Designing a minibinder against pyrroloquinoline-quinone synthase

A tyrosine, with its broad ring and polar tip, sits among leucines and charged side chains on a helical surface of pyrroloquinoline-quinone synthase from Actinomycetes. That surface is the target of a 63-residue minibinder. All structures and binding outcomes here are computed, and none has been checked by experiment.

Target sequence: MIDFEAELRAVPERRYHHLHPFNRRMHAGTLSPQELRGWILNRFHYQRAIPIKDALIVAKLPDPRLRRMWIRRIIDHDGAASGEGGLERWLRLGEAAGLTRDEMWSGDAVLPGVRLAVDGYVNLCRHGTPLEAVAASLTELFAPDLMRERIAAFERHYPWIDQDGLRYFRVRVNQGRRDGAEALPLVLAWARTREQRQSALAALAYKCEVLWTLLDAVERAYR

Starting binder: MSKKQSADDLLHFLDETSLDKATDAERARLAEIKAALRAGTLSRRDIYAGIKLLFKIRITNRE

The predicted pose of the binder on its target:
């Protein structure tokens, strides 16, 4: 009998975007600078939505202890002050790749498929149950390994991107590990019925598809 | 993101997604959703339901 934690892990094992052909090309060093810039610009649309979706999740958590735990994700990305946080680190990656902050903030070049994917994720967090919204965040269980592989790939294949530009990835290794470790016990505790367990698995698969659809859009547009 | 932008984005992606592996019920539901999107009659929640169905089909297409 496969237990529920094993079922949860099996979803991103098969569907998380580390398997996407665009990601494989990135890590193999075969993306052009234009493709890499296109990805960074479009991924920023997702990045800036993270504090928003986490605010929606915080609003669903009735326990102050859970809210104090979860709110750290917002601070991690927005920062405690101007010039800090994951959004700032992503902007520095963009600059290292040759983008301007104005291009990234304007959103004018963000692709329709990327907007759809991000809208889909934010609305899962807005309209879904606490269980569904937290279960979708379990893609973080796979993010630390992806970040480590990405750092190595950038250092080997894209040395023209300055080391300061890679700080987002370095910081996310530990933040992602913490986030996954905090979320998994909640999902295991909350999903008590078969129906709840199936909704958690579906929400996690949906989140994997958000990330996959984002890369499909970028790959098609910049190939 | 505005409801109109979300509706336009969903319509675009529905036109590009293969329905070959979708069930007859899913195809019928998507046809209703497309008509309602063009008519501007879906709520934000209904647009989200359309995105969920689209993503389920996209997952199936890759299997």
């Amino acid at each position: 009998m496969i237990d529920f934690e094993a079922e949860l892990r099996a979803v991103p094992e098969r569907r998380y975007h580390h398997l996407h052909p665009f990601n494989r090309r990135m890590h193999a060093g075969t993306l052009s600078p234009q493709e890499l810039r296109g990805w960074i610009l479009n991924r920023f649309h997702y990045q800036r939505a993270i504090p928003i979706k986490d605010a929606l999740i915080v609003a669903k958590l009735p326990d102050p202890r859970l809210r104090r735990m979860w709110i750290r994700r917002i601070i991690d990305h927005d920062g405690a002050a101007s010039g800090e946080g994951g959004l700032e680190r992503w902007l520095r990656l963009g600059e290292a790749a040759g983008l301007t902050r104005d291009e990234m903030w304007s959103g004018d070049a963000v692709l329709p498929g990327v907007r759809l994917a991000v809208d889909g994720y934010v609305n899962l967090c807005r309209h879904g149950t606490p269980l569904e919204a937290v279960a979708a965040s379990l893609t973080e269980l796979f993010a630390p390994d992806l970040m480590r592989e990405r750092i190595a790939a950038f250092e080997r294949h894209y040395p023209w991107i300055d080391q300061d530009g890679l700080r987002y990835f370095r910081v996310r290794v530990n933040q992602g590990r913490r986030d996954g470790a905090e979320a998994l016990p909640l999902v295991l505790a909350w999903a008590r019925t078969r129906e709840q367990r199936q909704s958690a698995l579906a929400a996690l698969a949906y989140k994997c598809e958000v990330l996959w659809t984002l890369l499909d859009a970028v790959e098609r547009a910049y190939r | 993101m505005s409801k109109k932008q979300s509706a336009d984005d969903l319509l675009h992606f529905l036109d590009e997604t293969s329905l070959d592996k979708a069930t007859d019920a899913e195809r019928a539901r998507l046809a209703e959703i497309k008509a309602a999107l063009r008519a501007g009659t879906l709520s934000r929640r209904d647009i989200y339901a359309g995105i969920k169905l689209l993503f389920k089909i996209r997952i199936t297409n890759r299997e």

Each mutant is made from, and compared with, the working design, meaning the best binder so far.

1. Q: Binder Asp9, in helix 1, lies against target Pro112, Arg115 and Leu116 and forms a salt bridge with that arginine, while Arg44 has no steady target contact. What does Asp9→Gly + Arg44→Ile do?

A: Computed binding goes down, and the mutant is set aside. Gly9 only grazes target Pro112 and Leu116. Glycine probably costs both packing and helix stability, though Ile44 may share the blame.

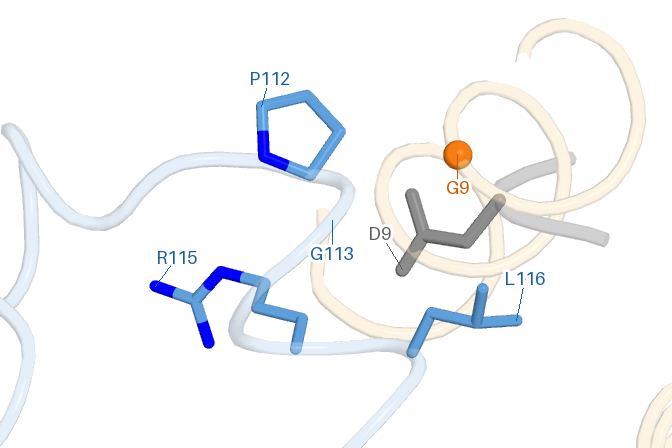
Asp9→Gly, with the old side chain gray, the new residue orange, and target Pro112, Gly113, Arg115 and Leu116 blue. Each close-up shows one of several predicted models, with close polar atoms joined by dashes; some don't hold up in repeat predictions, and the text doesn't count them.

2. Q: In helix 1, binder Ser6 hydrogen-bonds to target Asp119, and Leu10 rests on target Leu116. How does Ser6→Lys + Leu10→Glu fare?

A: The pair lowers computed binding and is dropped. Lys6 finds no steady partner, Glu10 brings its negative charge near target Asp119, and binder Asp9 loses its salt bridge. Repulsion and the missing polar bonds are plausible causes.

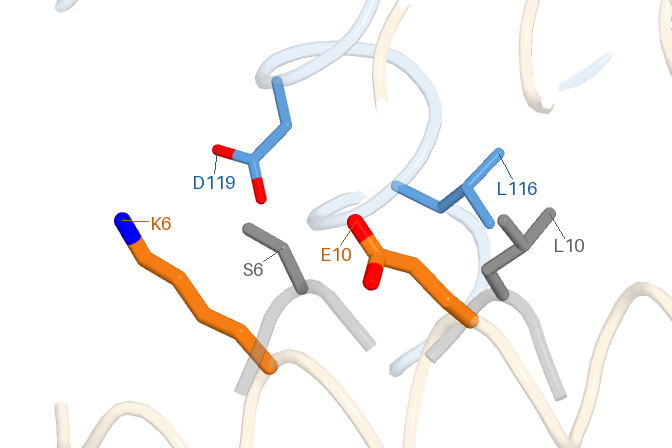
Ser6→Lys + Leu10→Glu beside target Leu116 and Asp119.

3. Q: In helix 3, binder Arg45 touches target His127, and Ile59 touches target Ala205 and Glu209. What follows from Arg45→Ile + Ile59→Gly?

A: Computed binding holds about level, so the working design stays. Ile45 still meets target His127, while Gly59 just brushes target Arg15 and Glu209. Binder Arg62 gains a hydrogen bond to the backbone of target Arg15, perhaps offsetting the lost packing.

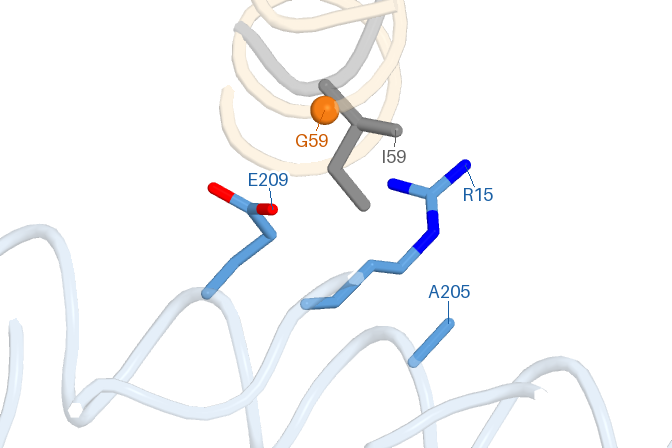
Ile59→Gly with target Arg15, Ala205 and Glu209.

4. Q: Binder Ile59 still meets target Ala205 and Glu209, and Arg62, a turn further along, pairs with Glu209 and leans on target Trp212. What about Ile59→Asp + Arg62→Leu?

A: Computed binding goes down sharply, and neither mutation is kept. Asp59 forms a salt bridge with target Arg15 but sits near target Glu209, which Leu62 hardly reaches. Adding an acid beside this glutamate while removing a positive partner probably explains the drop.

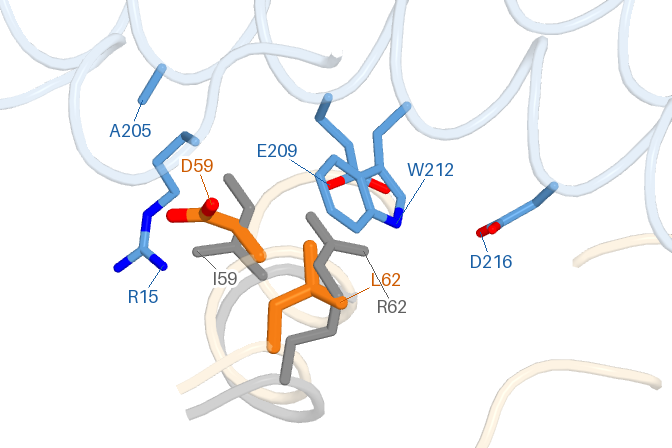
Ile59→Asp + Arg62→Leu among target Arg15, Glu209 and Trp212.

5. Q: Binder Leu42 lies in a loop without steady target contact, whereas Ile59 rests against target Ala205 and Glu209. What does Leu42→Ser + Ile59→Gly do?

A: Computed binding goes up, and this becomes the working design. Ser42 makes no steady contact and Gly59 only skims the target, so the contacts do not explain the gain. Mutant 3 also has Gly59, which hints at a role for Ser42, but neither mutation is tested alone.

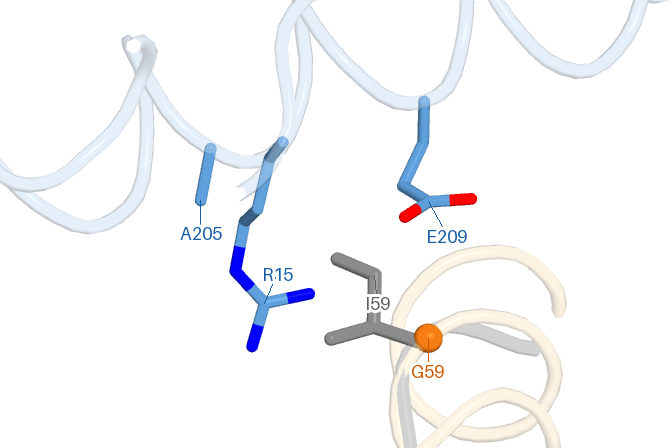
Ile59→Gly near target Arg15, Ala205 and Glu209.

6. Q: In helix 1, binder Asp9 has its salt bridge to target Arg115, and Asp15 has no steady target partner. How does Asp9→Leu + Asp15→Asn compare?

A: It raises computed binding, and both mutations carry forward. Leu9 settles against target Pro112, so the salt bridge appears dispensable. Unlike glycine, leucine favors a helix and offers a nonpolar surface to the proline ring, although Asn15 may also contribute.

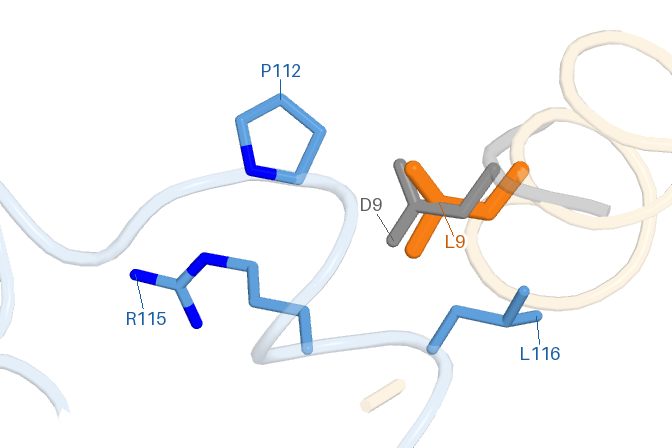
Asp9→Leu with target Pro112, Arg115 and Leu116.

7. Q: Binder Ile51, in helix 3, contacts target Leu116, Gly120 and Tyr206, the site's tyrosine. What happens with Ile51→Gln?

A: Computed binding goes up, and Gln51 joins the working design. Its amide hydrogen-bonds to target Asp119 and Asn123, while binder Leu54 and Phe55 now cover target Leu116. The likely benefit is that glutamine satisfies polar groups that isoleucine cannot, with its neighbors taking over the nonpolar packing.

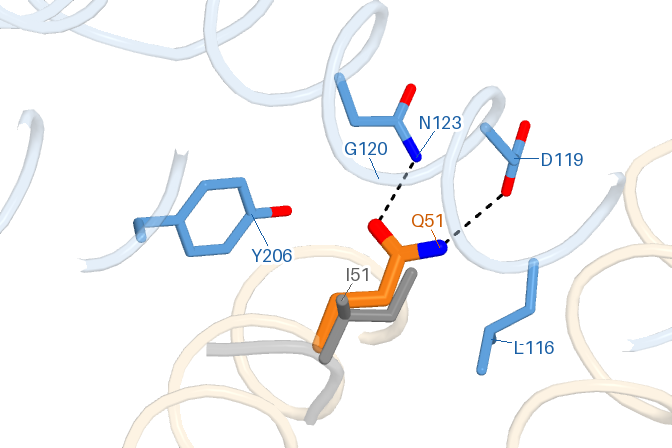
Ile51→Gln among target Leu116, Asp119, Gly120, Asn123 and Tyr206.

8. Q: Binder Arg58, in helix 3, hydrogen-bonds to target Thr213 and forms a salt bridge with target Asp216. What is the effect of Arg58→Leu?

A: There is little change in computed binding, and Arg58 stays. Leu58 makes only glancing contact with target Glu209 and Thr213. The arginine's bonds may bring little net gain, as is common where water competes for polar groups.

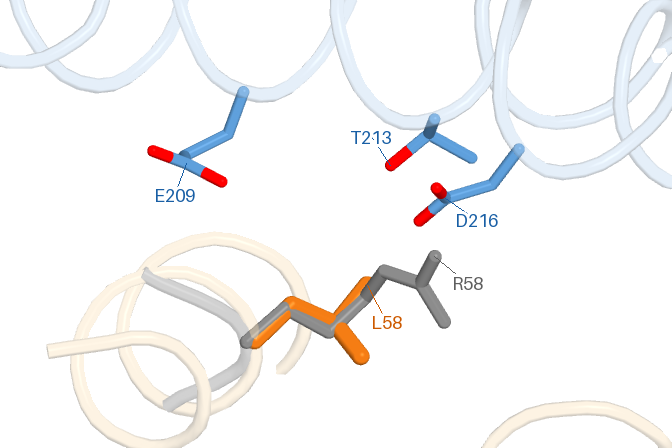
Arg58→Leu beside target Glu209, Thr213 and Asp216.

9. Q: Binder Asn15 has no steady target contact, and Arg45 lies against target His127. What does Asn15→Asp + Arg45→Glu do?

A: Computed binding is about the same, and the working design stands. Glu45 touches target His127 as arginine and isoleucine do, so charge seems unimportant there. Restoring Asp15 at no apparent cost also points toward Leu9 as the useful mutation in mutant 6.

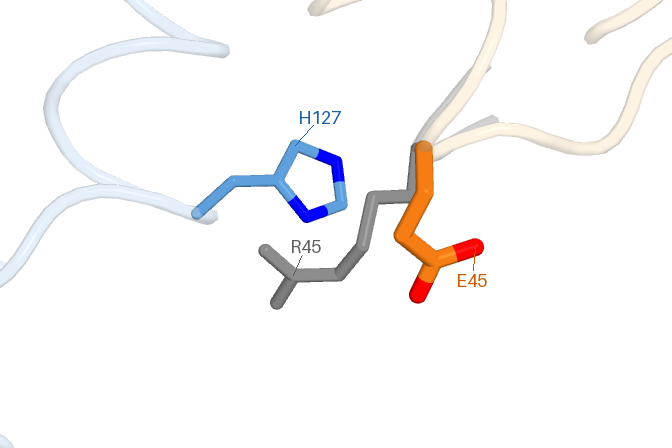
Arg45→Glu next to target His127.

10. Q: Binder Phe55, in helix 3, spans target Leu116, Tyr206, Glu209, Val210 and Thr213. How does Phe55→Met fare?

A: The swap leaves computed binding roughly level, and Phe55 is retained. Met55 reaches the same target residues except Val210. A long, flexible, nonpolar side chain can apparently stand in for the ring.

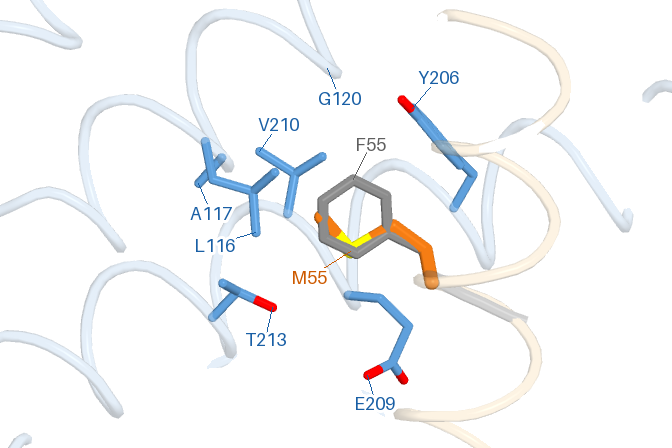
Phe55→Met among target Leu116, Tyr206, Glu209, Val210 and Thr213.

11. Q: Binder Glu16, in helix 1, forms a salt bridge with target Arg220. What comes of Glu16→Trp?

A: Computed binding hardly moves, so Glu16 remains. Trp16 finds no lasting contact with the target, which suggests that this salt bridge contributes little.

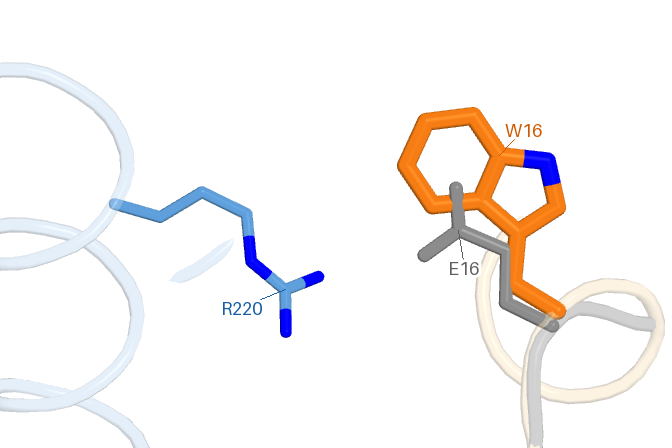
Glu16→Trp with target Arg220.

12. Q: Binder Tyr48, in helix 3, nestles against target Asn123, Leu124, His127 and Tyr206. What does Tyr48→Phe do?

A: Computed binding holds steady, and Tyr48 stays. Phe48 keeps the same neighbors, so the ring probably does the packing with little help from the hydroxyl.

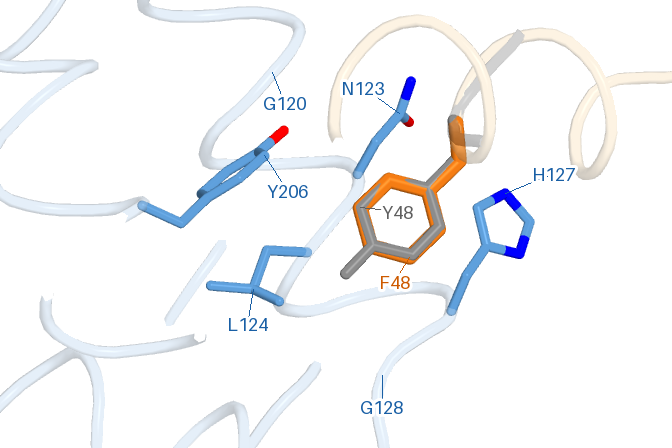
Tyr48→Phe among target Asn123, Leu124, His127 and Tyr206.

13. Q: Binder Leu10 now only grazes target Leu116, while Phe55 covers target Leu116, Tyr206, Glu209, Val210 and Thr213. What about Leu10→Pro + Phe55→Leu?

A: Computed binding goes down steeply, and the mutant is discarded. Pro10 has no steady contact, Leu55 misses target Leu116 and Glu209, and binder Met1 and Ser6 lose their hold on target Asp119. Proline probably distorts helix 1, but its effect cannot be separated from the shorter reach of Leu55.

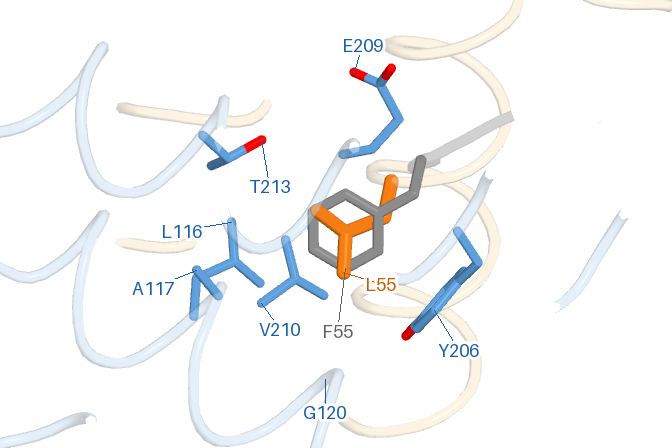
Phe55→Leu with target Leu116, Tyr206, Glu209, Val210 and Thr213.

14. Q: Binder Glu16 pairs with target Arg220, and the terminal Glu63 with target Arg15. How does Glu16→Gln + Glu63→Gln compare?

A: Computed binding is essentially unchanged, and both glutamates stay. Gln16 has no steady partner, and Gln63 scarcely reaches target Arg15. Neither salt bridge seems essential, perhaps because both lie toward the edge of the interface.

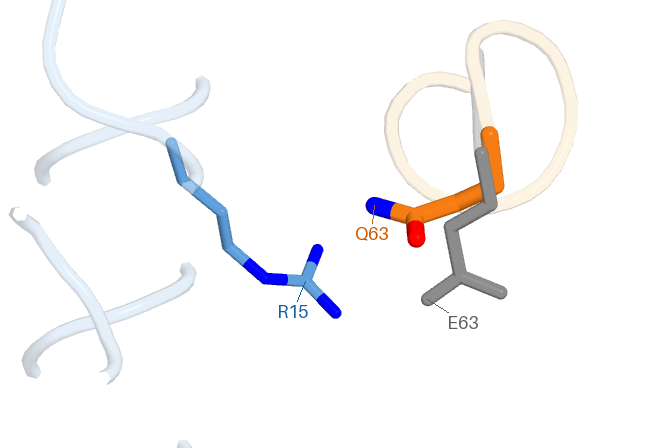
Glu63→Gln beside target Arg15.

15. Q: Binder Glu16 bridges to target Arg220, and Gln51 hydrogen-bonds to target Asp119 and Asn123. What follows from Glu16→Asp + Gln51→Arg?

A: Computed binding goes down, so the pair is not kept. Asp16 preserves its salt bridge. Arg51 pairs with target Asp119 but loses the bond to Asn123, while binder Tyr48 parts from target Tyr206 and binder Arg58 from target Thr213. Since position 16 tolerates other changes, the bulkier Arg51 is the likelier cause.

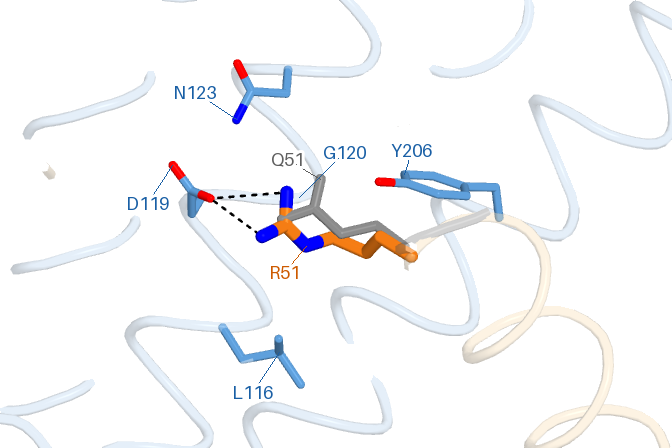
Gln51→Arg among target Leu116, Asp119, Gly120, Asn123 and Tyr206.

The best design overall is mutant 7, which carries Asp9→Leu + Asp15→Asn + Leu42→Ser + Ile51→Gln + Ile59→Gly. Its computed binding is far above that of the starting binder, and its interface is predicted with confidence.

Final binder: MSKKQSADLLLHFLNETSLDKATDAERARLAEIKAALRAGTSSRRDIYAGQKLLFKIRGTNRE

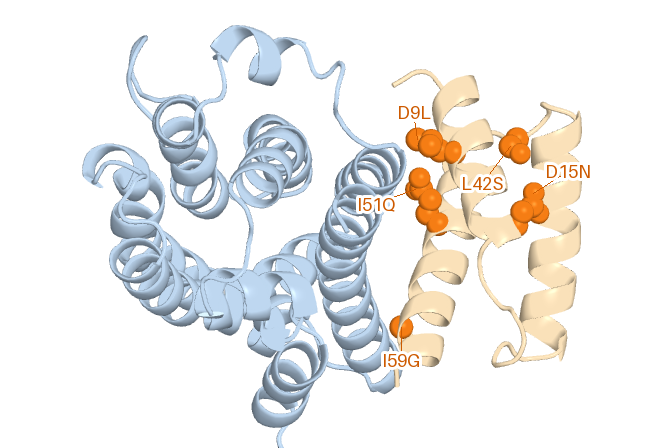
The final complex, with the target pale blue, the binder pale orange and the side chains that differ from the start as orange spheres.

The predictions favor a binder that covers the nonpolar surface around target Leu116 and Tyr206 and satisfies the polar groups beside it. In helix 3, that means an aromatic ring at position 48, phenylalanine or methionine at 55 and, most clearly, glutamine at 51 to bond with target Asp119 and Asn123. In helix 1, the favored design sets Leu9 and Phe13 against target Pro112 and keeps Ser6 bonded to target Asp119. Binder positions 16, 45, 58 and 63 tolerate the replacements tried, and glycine is acceptable at 59.

The warnings all come from paired mutations, so they are less certain. The predictions argue against glycine at binder position 9, proline at 10, arginine at 51, acids close to target Asp119 or Glu209, and the loss of binder Arg62 as a partner for that glutamate.